Biochemist: The target is ferrous iron transport protein A from Eubacteriales, and the binder is a nanobody, numbered sequentially along its chain.

Target: MPCGYVFCPVIYINEKEKDFMCLETFDLSHLPIGCRGTIVAINASGMEKNRFIDLGLAPSQSIKSLFRSPAKNPTAYEVMGAVFALRSEDAEKIIVRSESQS

Starting design: QVQLVESGGGLVQAGGSLRLSCAVSGRTSSIGAVGWFRQAPGKEREFVAGIFRGMEEGYVADSAKGRFTISRDNAKNSVYLQMDSLKPEDTALYYCAAIDDGMIVFIKPEDEYDYWGQGTQVTVSS

Predicted structure:
Amino acid sequence: MPCGYVFCPVIYINEKEKDFMCLETFDLSHLPIGCRGTIVAINASGMEKNRFIDLGLAPSQSIKSLFRSPAKNPTAYEVMGAVFALRSEDAEKIIVRSESQS
Amino acid sequence: QVQLVESGGGLVQAGGSLRLSCAVSGRTSSIGAVGWFRQAPGKEREFVAGIFRGMEEGYVADSAKGRFTISRDNAKNSVYLQMDSLKPEDTALYYCAAIDDGMIVFIKPEDEYDYWGQGTQVTVSS
Repeated sequence: MPCGYVFCPVIYINEKEKDFMCLETFDLSHLPIGCRGTIVAINASGMEKNRFIDLGLAPSQSIKSLFRSPAKNPTAYEVMGAVFALRSEDAEKIIVRSESQS
Repeated sequence: QVQLVESGGGLVQAGGSLRLSCAVSGRTSSIGAVGWFRQAPGKEREFVAGIFRGMEEGYVADSAKGRFTISRDNAKNSVYLQMDSLKPEDTALYYCAAIDDGMIVFIKPEDEYDYWGQGTQVTVSS
């Protein structure tokens, strides 16, 4: 998949009908490996949020998914040269928008 | 409570290869990442490569990208640094280090590392 592909989960309109709803923003755990996303929100509070922000996980920053464990948890990321790993439960708190490369 | 022992250093000609080993013992289940650092004479210690718990891929610093590879053997609680196409500039004391696991684990800054080995010397002759 080329980068910039939007996240389009299946949604159910009713019990008998389904469709795809493409989301402009989605949590970081859905950012494909090798792609960048722009952080738009941090869904954490208190000291946890402050720690994310101090580490560069702040709105407007670009984050790249580098590689993932075979169990798909955790994933390694890069922000402004810093390389770190996050578990999916923590990555889910970070909301991103895919960066287009088309 | 975690001990690191490096081995595999030595003297090698430019263009040659060495494989460094880092044996990790003690409470190894608490380790979130293992990294390699090096310190050349008169220089500050610098990050070379690191590997996170549970991953088969590691991260290699730009100065060594394409020449060095980091890997692990979970059965032996060991981490390896395969160094190919060695240059005299790679001459340094190489340290293995480890970080306790946590919510977020940063692999490059040396002050994030909780445990350090004593180092193994690599000397590359021209």

How does the nanobody sit?

Structural biologist: Every structure and binding effect here is computed, not measured. In CDR3, the binder's Val105 and Ile107 form backbone hydrogen bonds with the target's Ala85 and Val83, along the edge of a strand. Nearby, binder Met103, Ile104 and Phe106 cover a largely hydrophobic patch that includes target Phe52, Leu55 and Phe84. From CDR2, binder Phe52, Met55 and Tyr59 lie against the surface around target Phe67, Ala76 and Val83.

Biochemist: Call the best design so far the reference. How do you rate the candidate G54D+Y59F+I104V+K108F?

Structural biologist: Very harmful to binding, the prediction says. It has no reliable placement, so only the old contacts are informative. The binder's Gly54 sits beside target Ser69 and Pro70, Tyr59 and Ile104 meet hydrophobic surfaces, and Lys108 hydrogen-bonds to the backbone of target Gly81. A phenylalanine side chain cannot make that bond, but no single substitution can be blamed.

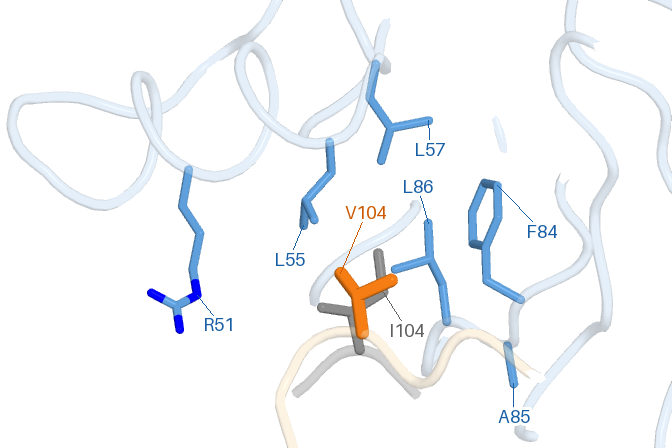
I104V beside target Leu55, Phe84 and Leu86, with the old side chain gray, the new one orange and target residues blue. In every panel, a dashed line is a polar contact in that particular model; the description keeps to bonds found in a majority of the models.

Biochemist: Does M103F+I104L do anything to binding?

Structural biologist: Yes, it is predicted to weaken it. The binder's Phe103 keeps methionine's contacts with target Arg51, Phe52 and Asp90 and adds Leu55, while binder Leu104 loses target Leu86. Leucine branches farther from the backbone than isoleucine and may fit this patch less well, though the pair isn't separated.

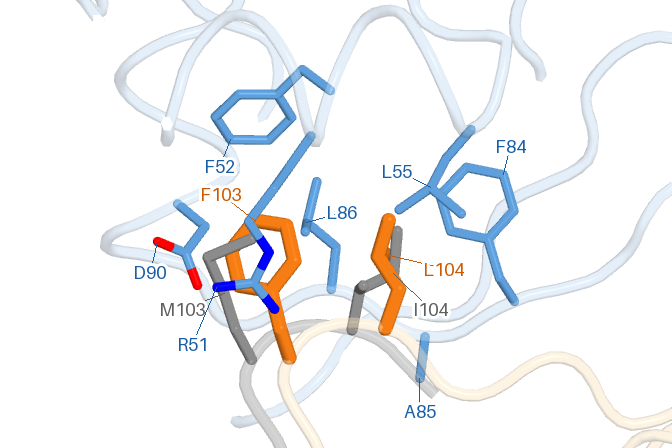
M103F+I104L with target Arg51, Phe52, Leu55 and Leu86.

Biochemist: Is F52W+G58M a stronger binder than the reference, or a weaker one?

Structural biologist: A much weaker one in the model, with no dependable pose. The binder's Phe52 rests on target Ala76 and Val83 through Ala85, while Gly58 only grazes target Phe67. Both positions grow, and losing glycine might also strain the loop.

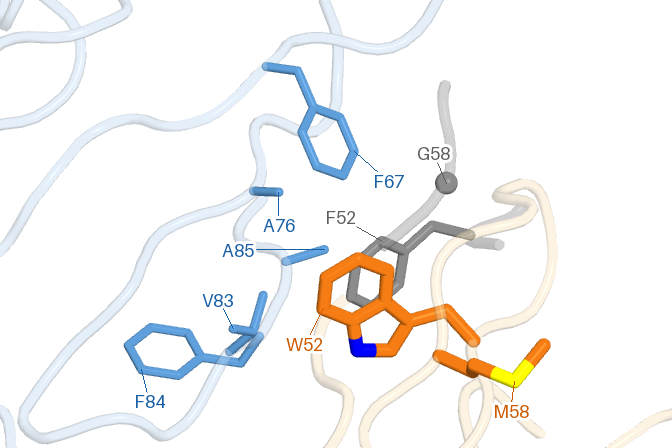
F52W+G58M near target Phe67, Ala76 and Val83.

Biochemist: With E57Q+F106P, would you call the result stronger or weaker?

Structural biologist: Much stronger, as computed, and it becomes the reference. The binder's Gln57 stays against target Phe67, now without a charge. Binder Pro106 keeps target Leu55 but gives up Ala82 and Phe84, and Lys108 leaves target Val83. However, binder Met103 gains target Glu48, and Ile104 gains target Arg51 and Phe52. A compact, rigid proline may settle CDR3 against the helix, though the glutamine could contribute too.

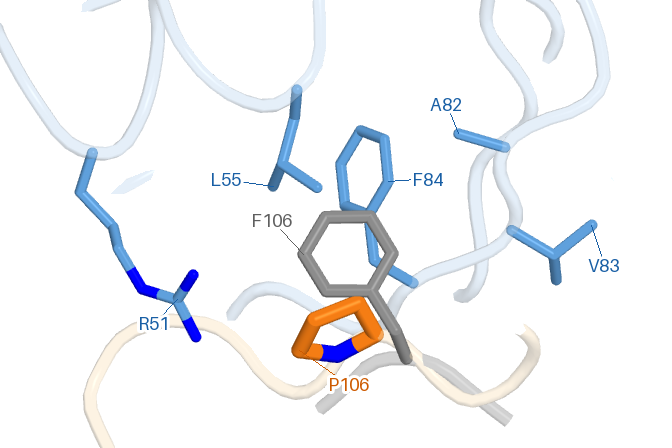
F106P with target Leu55, Ala82 and Phe84.

Biochemist: I need a binder at least as good as this reference. Does F52Y+M55F clear that bar?

Structural biologist: No, it is predicted to fall far short, and its position is uncertain. The binder's flexible Met55 fits among target Phe67, Ser69 and Pro74 through Ala76, where a rigid ring may not. Tyrosine at binder position 52 also brings a hydroxyl to a mostly nonpolar surface.

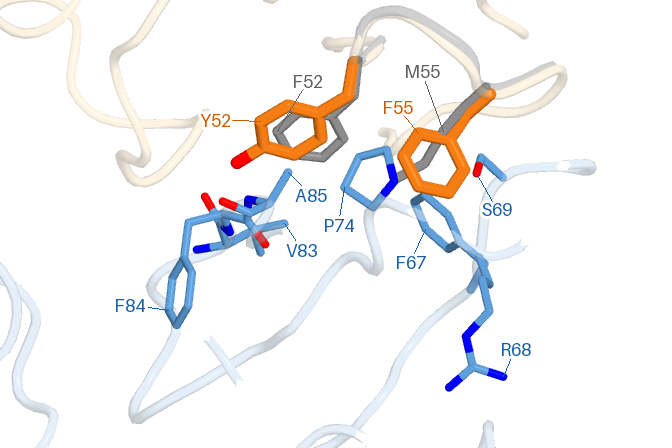
F52Y+M55F laid onto the reference pose, near target Phe67, Pro74 and Val83.

Biochemist: Compared with the reference, does G54A+M55Y improve binding?

Structural biologist: No, modelled binding declines sharply, without a trustworthy pose. Another ring replaces the binder's Met55, and a methyl group appears where Gly54 skims target Ser69 and Pro70. This stretch of CDR2 may need to stay slim and flexible.

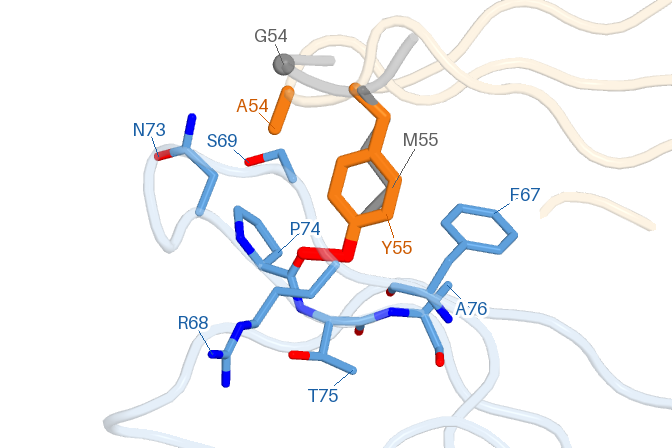
G54A+M55Y near target Phe67, Ser69 and Pro74.

Biochemist: How do you rate Y59L+V105L+I107Y+E112D?

Structural biologist: Most likely very harmful; the model cannot place it with confidence. In the reference, binder Tyr59 covers target Leu66 and Val83, Val105 and Ile107 pair with the target strand, and Glu112 forms a salt bridge with target Arg51. Losing beta-branched residues, which favor strands, might loosen the pairing, and the shorter aspartate might not reach the arginine.

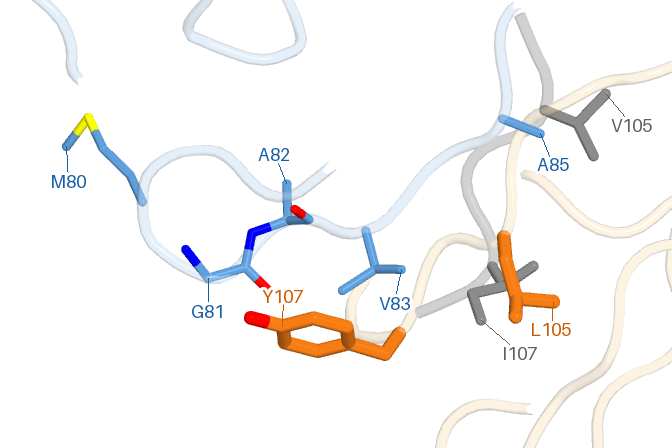
V105L+I107Y laid onto the reference pose, beside target Val83 and Ala85.

Biochemist: Does F52W+M103F change binding at all?

Structural biologist: Yes, the prediction is that it strengthens it, making this the reference. The binder's Trp52 keeps the old contacts and extends to target Phe67. Binder Phe103 adds target Phe52 to Glu48, Arg51 and Asp90. Elsewhere, binder Glu56 meets target Pro70, and Lys108 regains target Val83. The larger aromatic faces plausibly fill both sites better. Each appeared earlier in a weaker candidate, which casts suspicion on their partners, G58M and I104L, although the background has also changed.

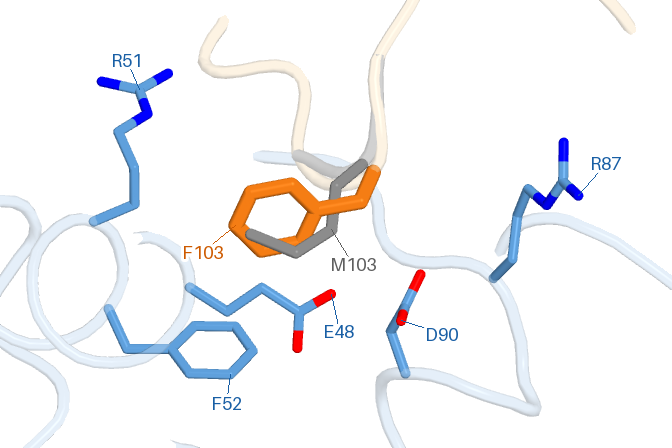
M103F with target Glu48, Arg51, Phe52 and Asp90.

Biochemist: Which describes G58R+I107P, stronger or weaker than the reference?

Structural biologist: Far weaker by computation, with no settled pose. Proline lacks the amide hydrogen that the binder's Ile107 can offer target Val83, so it probably disrupts strand pairing. Arginine also puts a long, charged chain in place of binder Gly58, beside target Phe67.

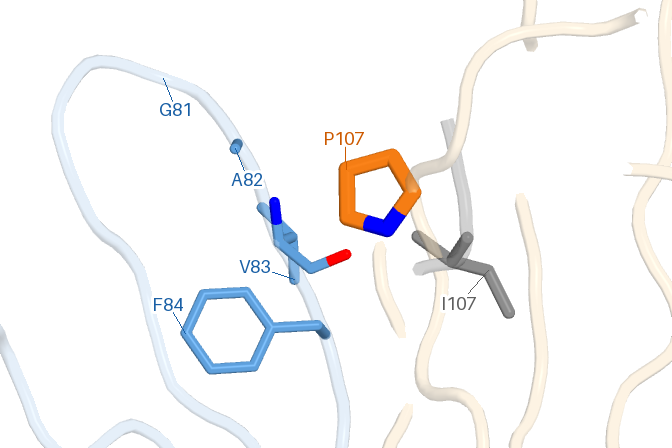
I107P laid onto the reference pose, beside target Val83 and Phe84.

Biochemist: Would G54R+F103V+I104L+V105I come out stronger or weaker?

Structural biologist: Much weaker, the model suggests. The binder's Arg54 lands near target Arg87, a likely repulsion. Binder Val103 retains only target Asp90, and Leu104 loses target Arg51, Phe52 and Leu86. Binder Ile105 preserves the backbone bond to target Ala85, and Tyr59 gains target Phe67, but that apparently cannot offset the thinner coverage of the helix.

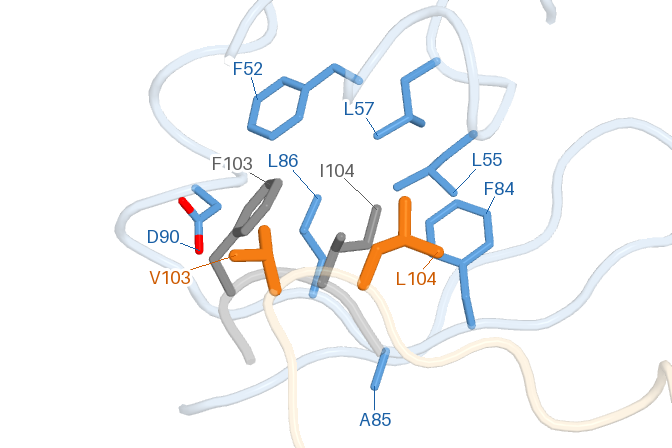
F103V+I104L with target Phe52, Leu55, Leu86 and Asp90.

Biochemist: Does I104E+I107K at least match the reference?

Structural biologist: No, it is expected to miss by a wide margin, and no convincing pose emerges. The binder's Ile104 nestles among target Phe52, Leu55, Phe84 and Leu86, and Ile107 lies on target Val83. Charged groups there would probably have to shed water with little in return.

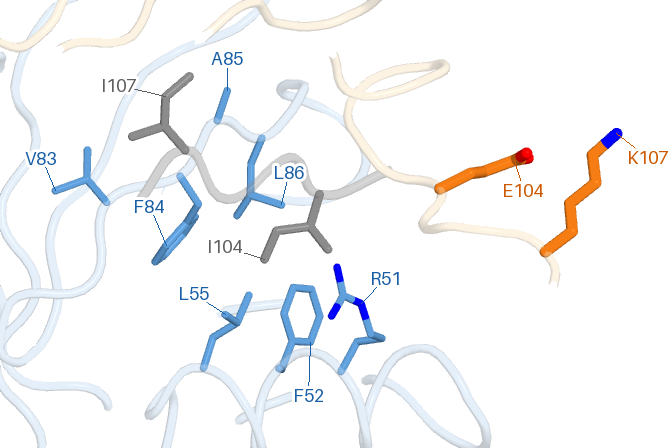
I104E+I107K laid onto the reference pose, near target Leu55, Val83 and Leu86.

Biochemist: Is binding improved with G58V+F103L+V105M+I107L?

Structural biologist: No, predicted binding drops steeply, and the placement is unreliable. The binder loses Gly58, the ring next to target Phe52, and both beta-branched residues facing target Val83 and Ala85. All the replacements are hydrophobic, so shape and backbone preference seem to matter as well.

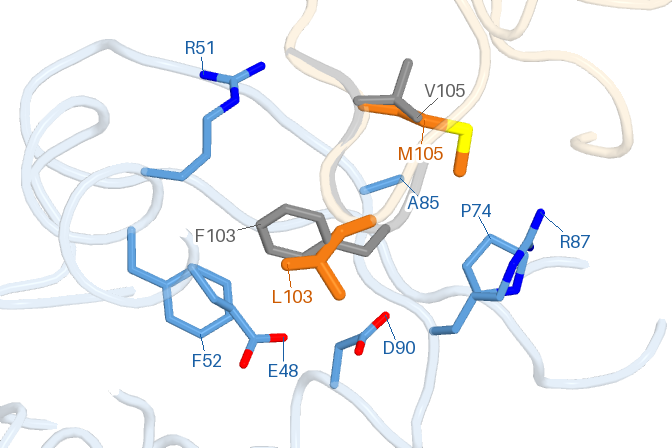
F103L+V105M near target Arg51, Phe52 and Ala85.

Biochemist: What is your rating of W52H+F103R?

Structural biologist: Strongly harmful, going by the prediction. The binder's His52 touches only target Pro74 and Ala85, abandoning most of tryptophan's surface. Binder Arg103 forms salt bridges with target Glu48 and Asp90, but leaves target Phe52 and approaches the like-charged Lys93. Binder Pro106 also loses target Leu55. Neither the salt bridges nor a new backbone bond from binder Lys108 to target Val83 seems to repay the lost nonpolar contact.

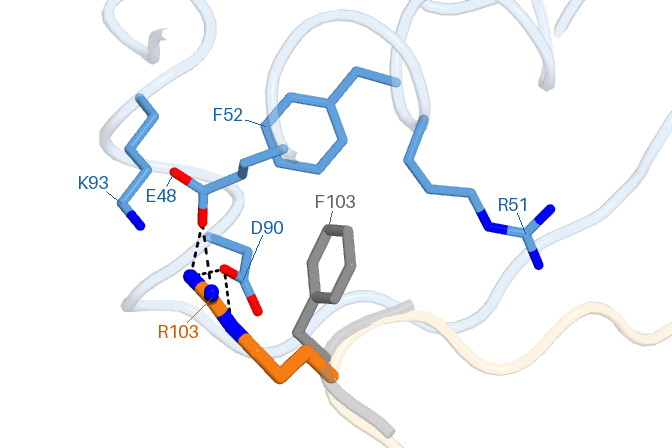
F103R with target Glu48, Asp90 and Lys93.

Biochemist: Does R53K+D100R+G102D+I104V have any effect on binding?

Structural biologist: Yes, computed binding is stronger, and this candidate becomes the reference. The binder's Lys53 only brushes target Pro74, as arginine did, and positions 100 and 102 make no lasting target contact before or after. Binder Val104 loses target Phe52 but keeps Arg51, Leu55, Phe84 and Leu86, while Pro106 gains target Arg51. These contacts don't really explain the gain; loop shape or charge might.

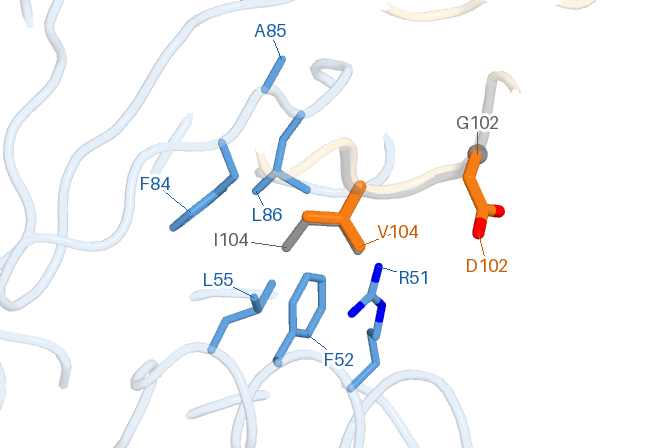
G102D+I104V near target Arg51, Leu55 and Leu86.

Biochemist: Is V105Y+E112Y the stronger or the weaker binder beside that reference?

Structural biologist: The weaker, by a large predicted margin. The binder's Tyr105 keeps the backbone bond and leans on target Ala85, but Tyr112 forfeits the salt bridge to target Arg51 and merely skims Leu55. That arginine now pairs with binder Asp102 and loses binder Pro106. The new pairing may be a poor replacement, or tyrosine may be too bulky at 105.

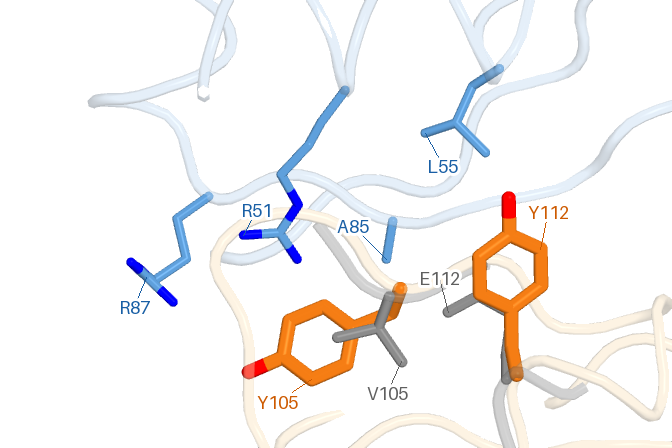
V105Y+E112Y with target Arg51, Leu55 and Ala85.

Biochemist: If Q57R+F103Y+V105I+P106K were made, would it be stronger or weaker?

Structural biologist: Far weaker, as modelled. The binder's Arg57 stays on target Phe67, Tyr103 hydrogen-bonds to target Glu48 and Asp90, and Asp102 pairs with target Arg51. But binder Ile105 loses the backbone bond to target Ala85, positions 103, 104 and 106 lose their packing against target Arg51, and Met55 slips off target Thr75 and Ala76. The new polar bonds seem to come with a poorer fit for both loops.

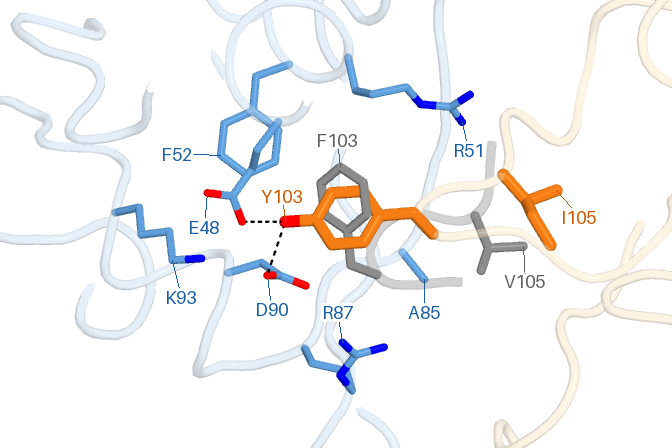
F103Y+V105I with target Glu48, Ala85 and Asp90.

Biochemist: Does W52F+V104L meet the bar set by the reference?

Structural biologist: No, it falls short in the prediction. The binder's Phe52 touches the same target residues as tryptophan. Binder Leu104 adds target Phe52 and a hydrogen bond to Arg51 involving the backbone, while Pro106 loses that arginine. The contacts alone don't account for the decline, though a smaller ring or leucine's shape could.

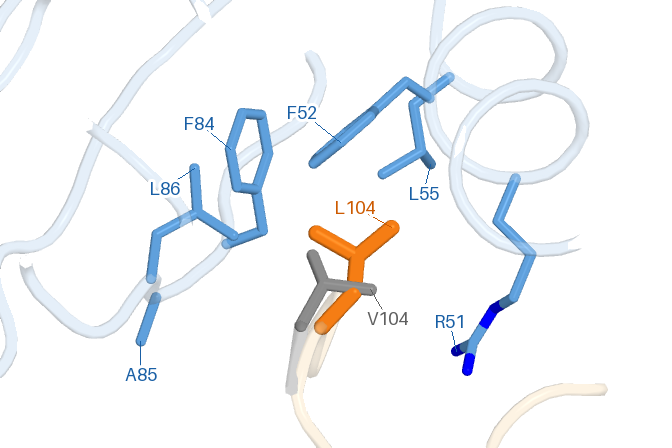
V104L with target Arg51, Phe52, Leu55 and Leu86.

Biochemist: Which design is best overall?

Structural biologist: The one carrying F52W+R53K+E57Q+D100R+G102D+M103F+I104V+F106P. It is predicted to bind much better than the start, with a confidently modelled interface.

Final design: QVQLVESGGGLVQAGGSLRLSCAVSGRTSSIGAVGWFRQAPGKEREFVAGIWKGMEQGYVADSAKGRFTISRDNAKNSVYLQMDSLKPEDTALYYCAAIRDDFVVPIKPEDEYDYWGQGTQVTVSS

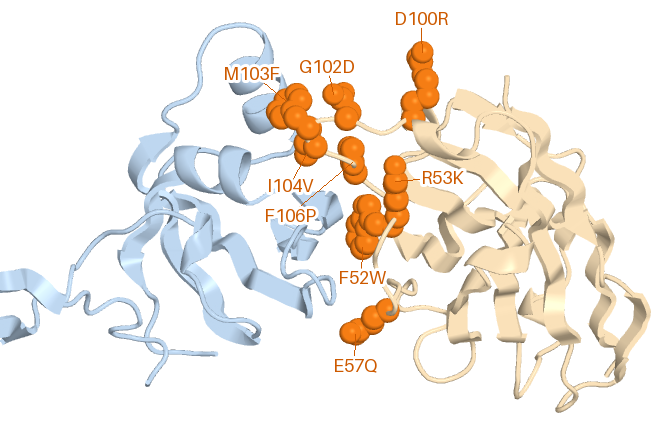
The whole final complex, with the target pale blue, the binder pale orange and side chains that differ from the start as orange spheres.

Biochemist: What does this target want from a binder?

Structural biologist: The predictions favor backbone pairing with target Val83 and Ala85, supplied by binder Val105 and Ile107, with hydrophobic contact on either side. In CDR3, they favor phenylalanine at 103 against target Arg51 and Phe52, valine or isoleucine at 104 among target Leu55, Phe84 and Leu86, and proline at 106. Binder Lys108 and Glu112 add polar links to target Gly81 and Arg51. In CDR2, they favor tryptophan at 52, flexible methionine at 55 and glutamine at 57 around target Phe67, with Tyr59 over target Leu66 and Val83.

Because the substitutions come in groups, the cautions are inferences. On the binder, the predictions argue against replacing Gly54 or Gly58, rings at 55, leucine at 104, changes at 105 or 107, and trading hydrophobic contact for charge, even where a salt bridge forms.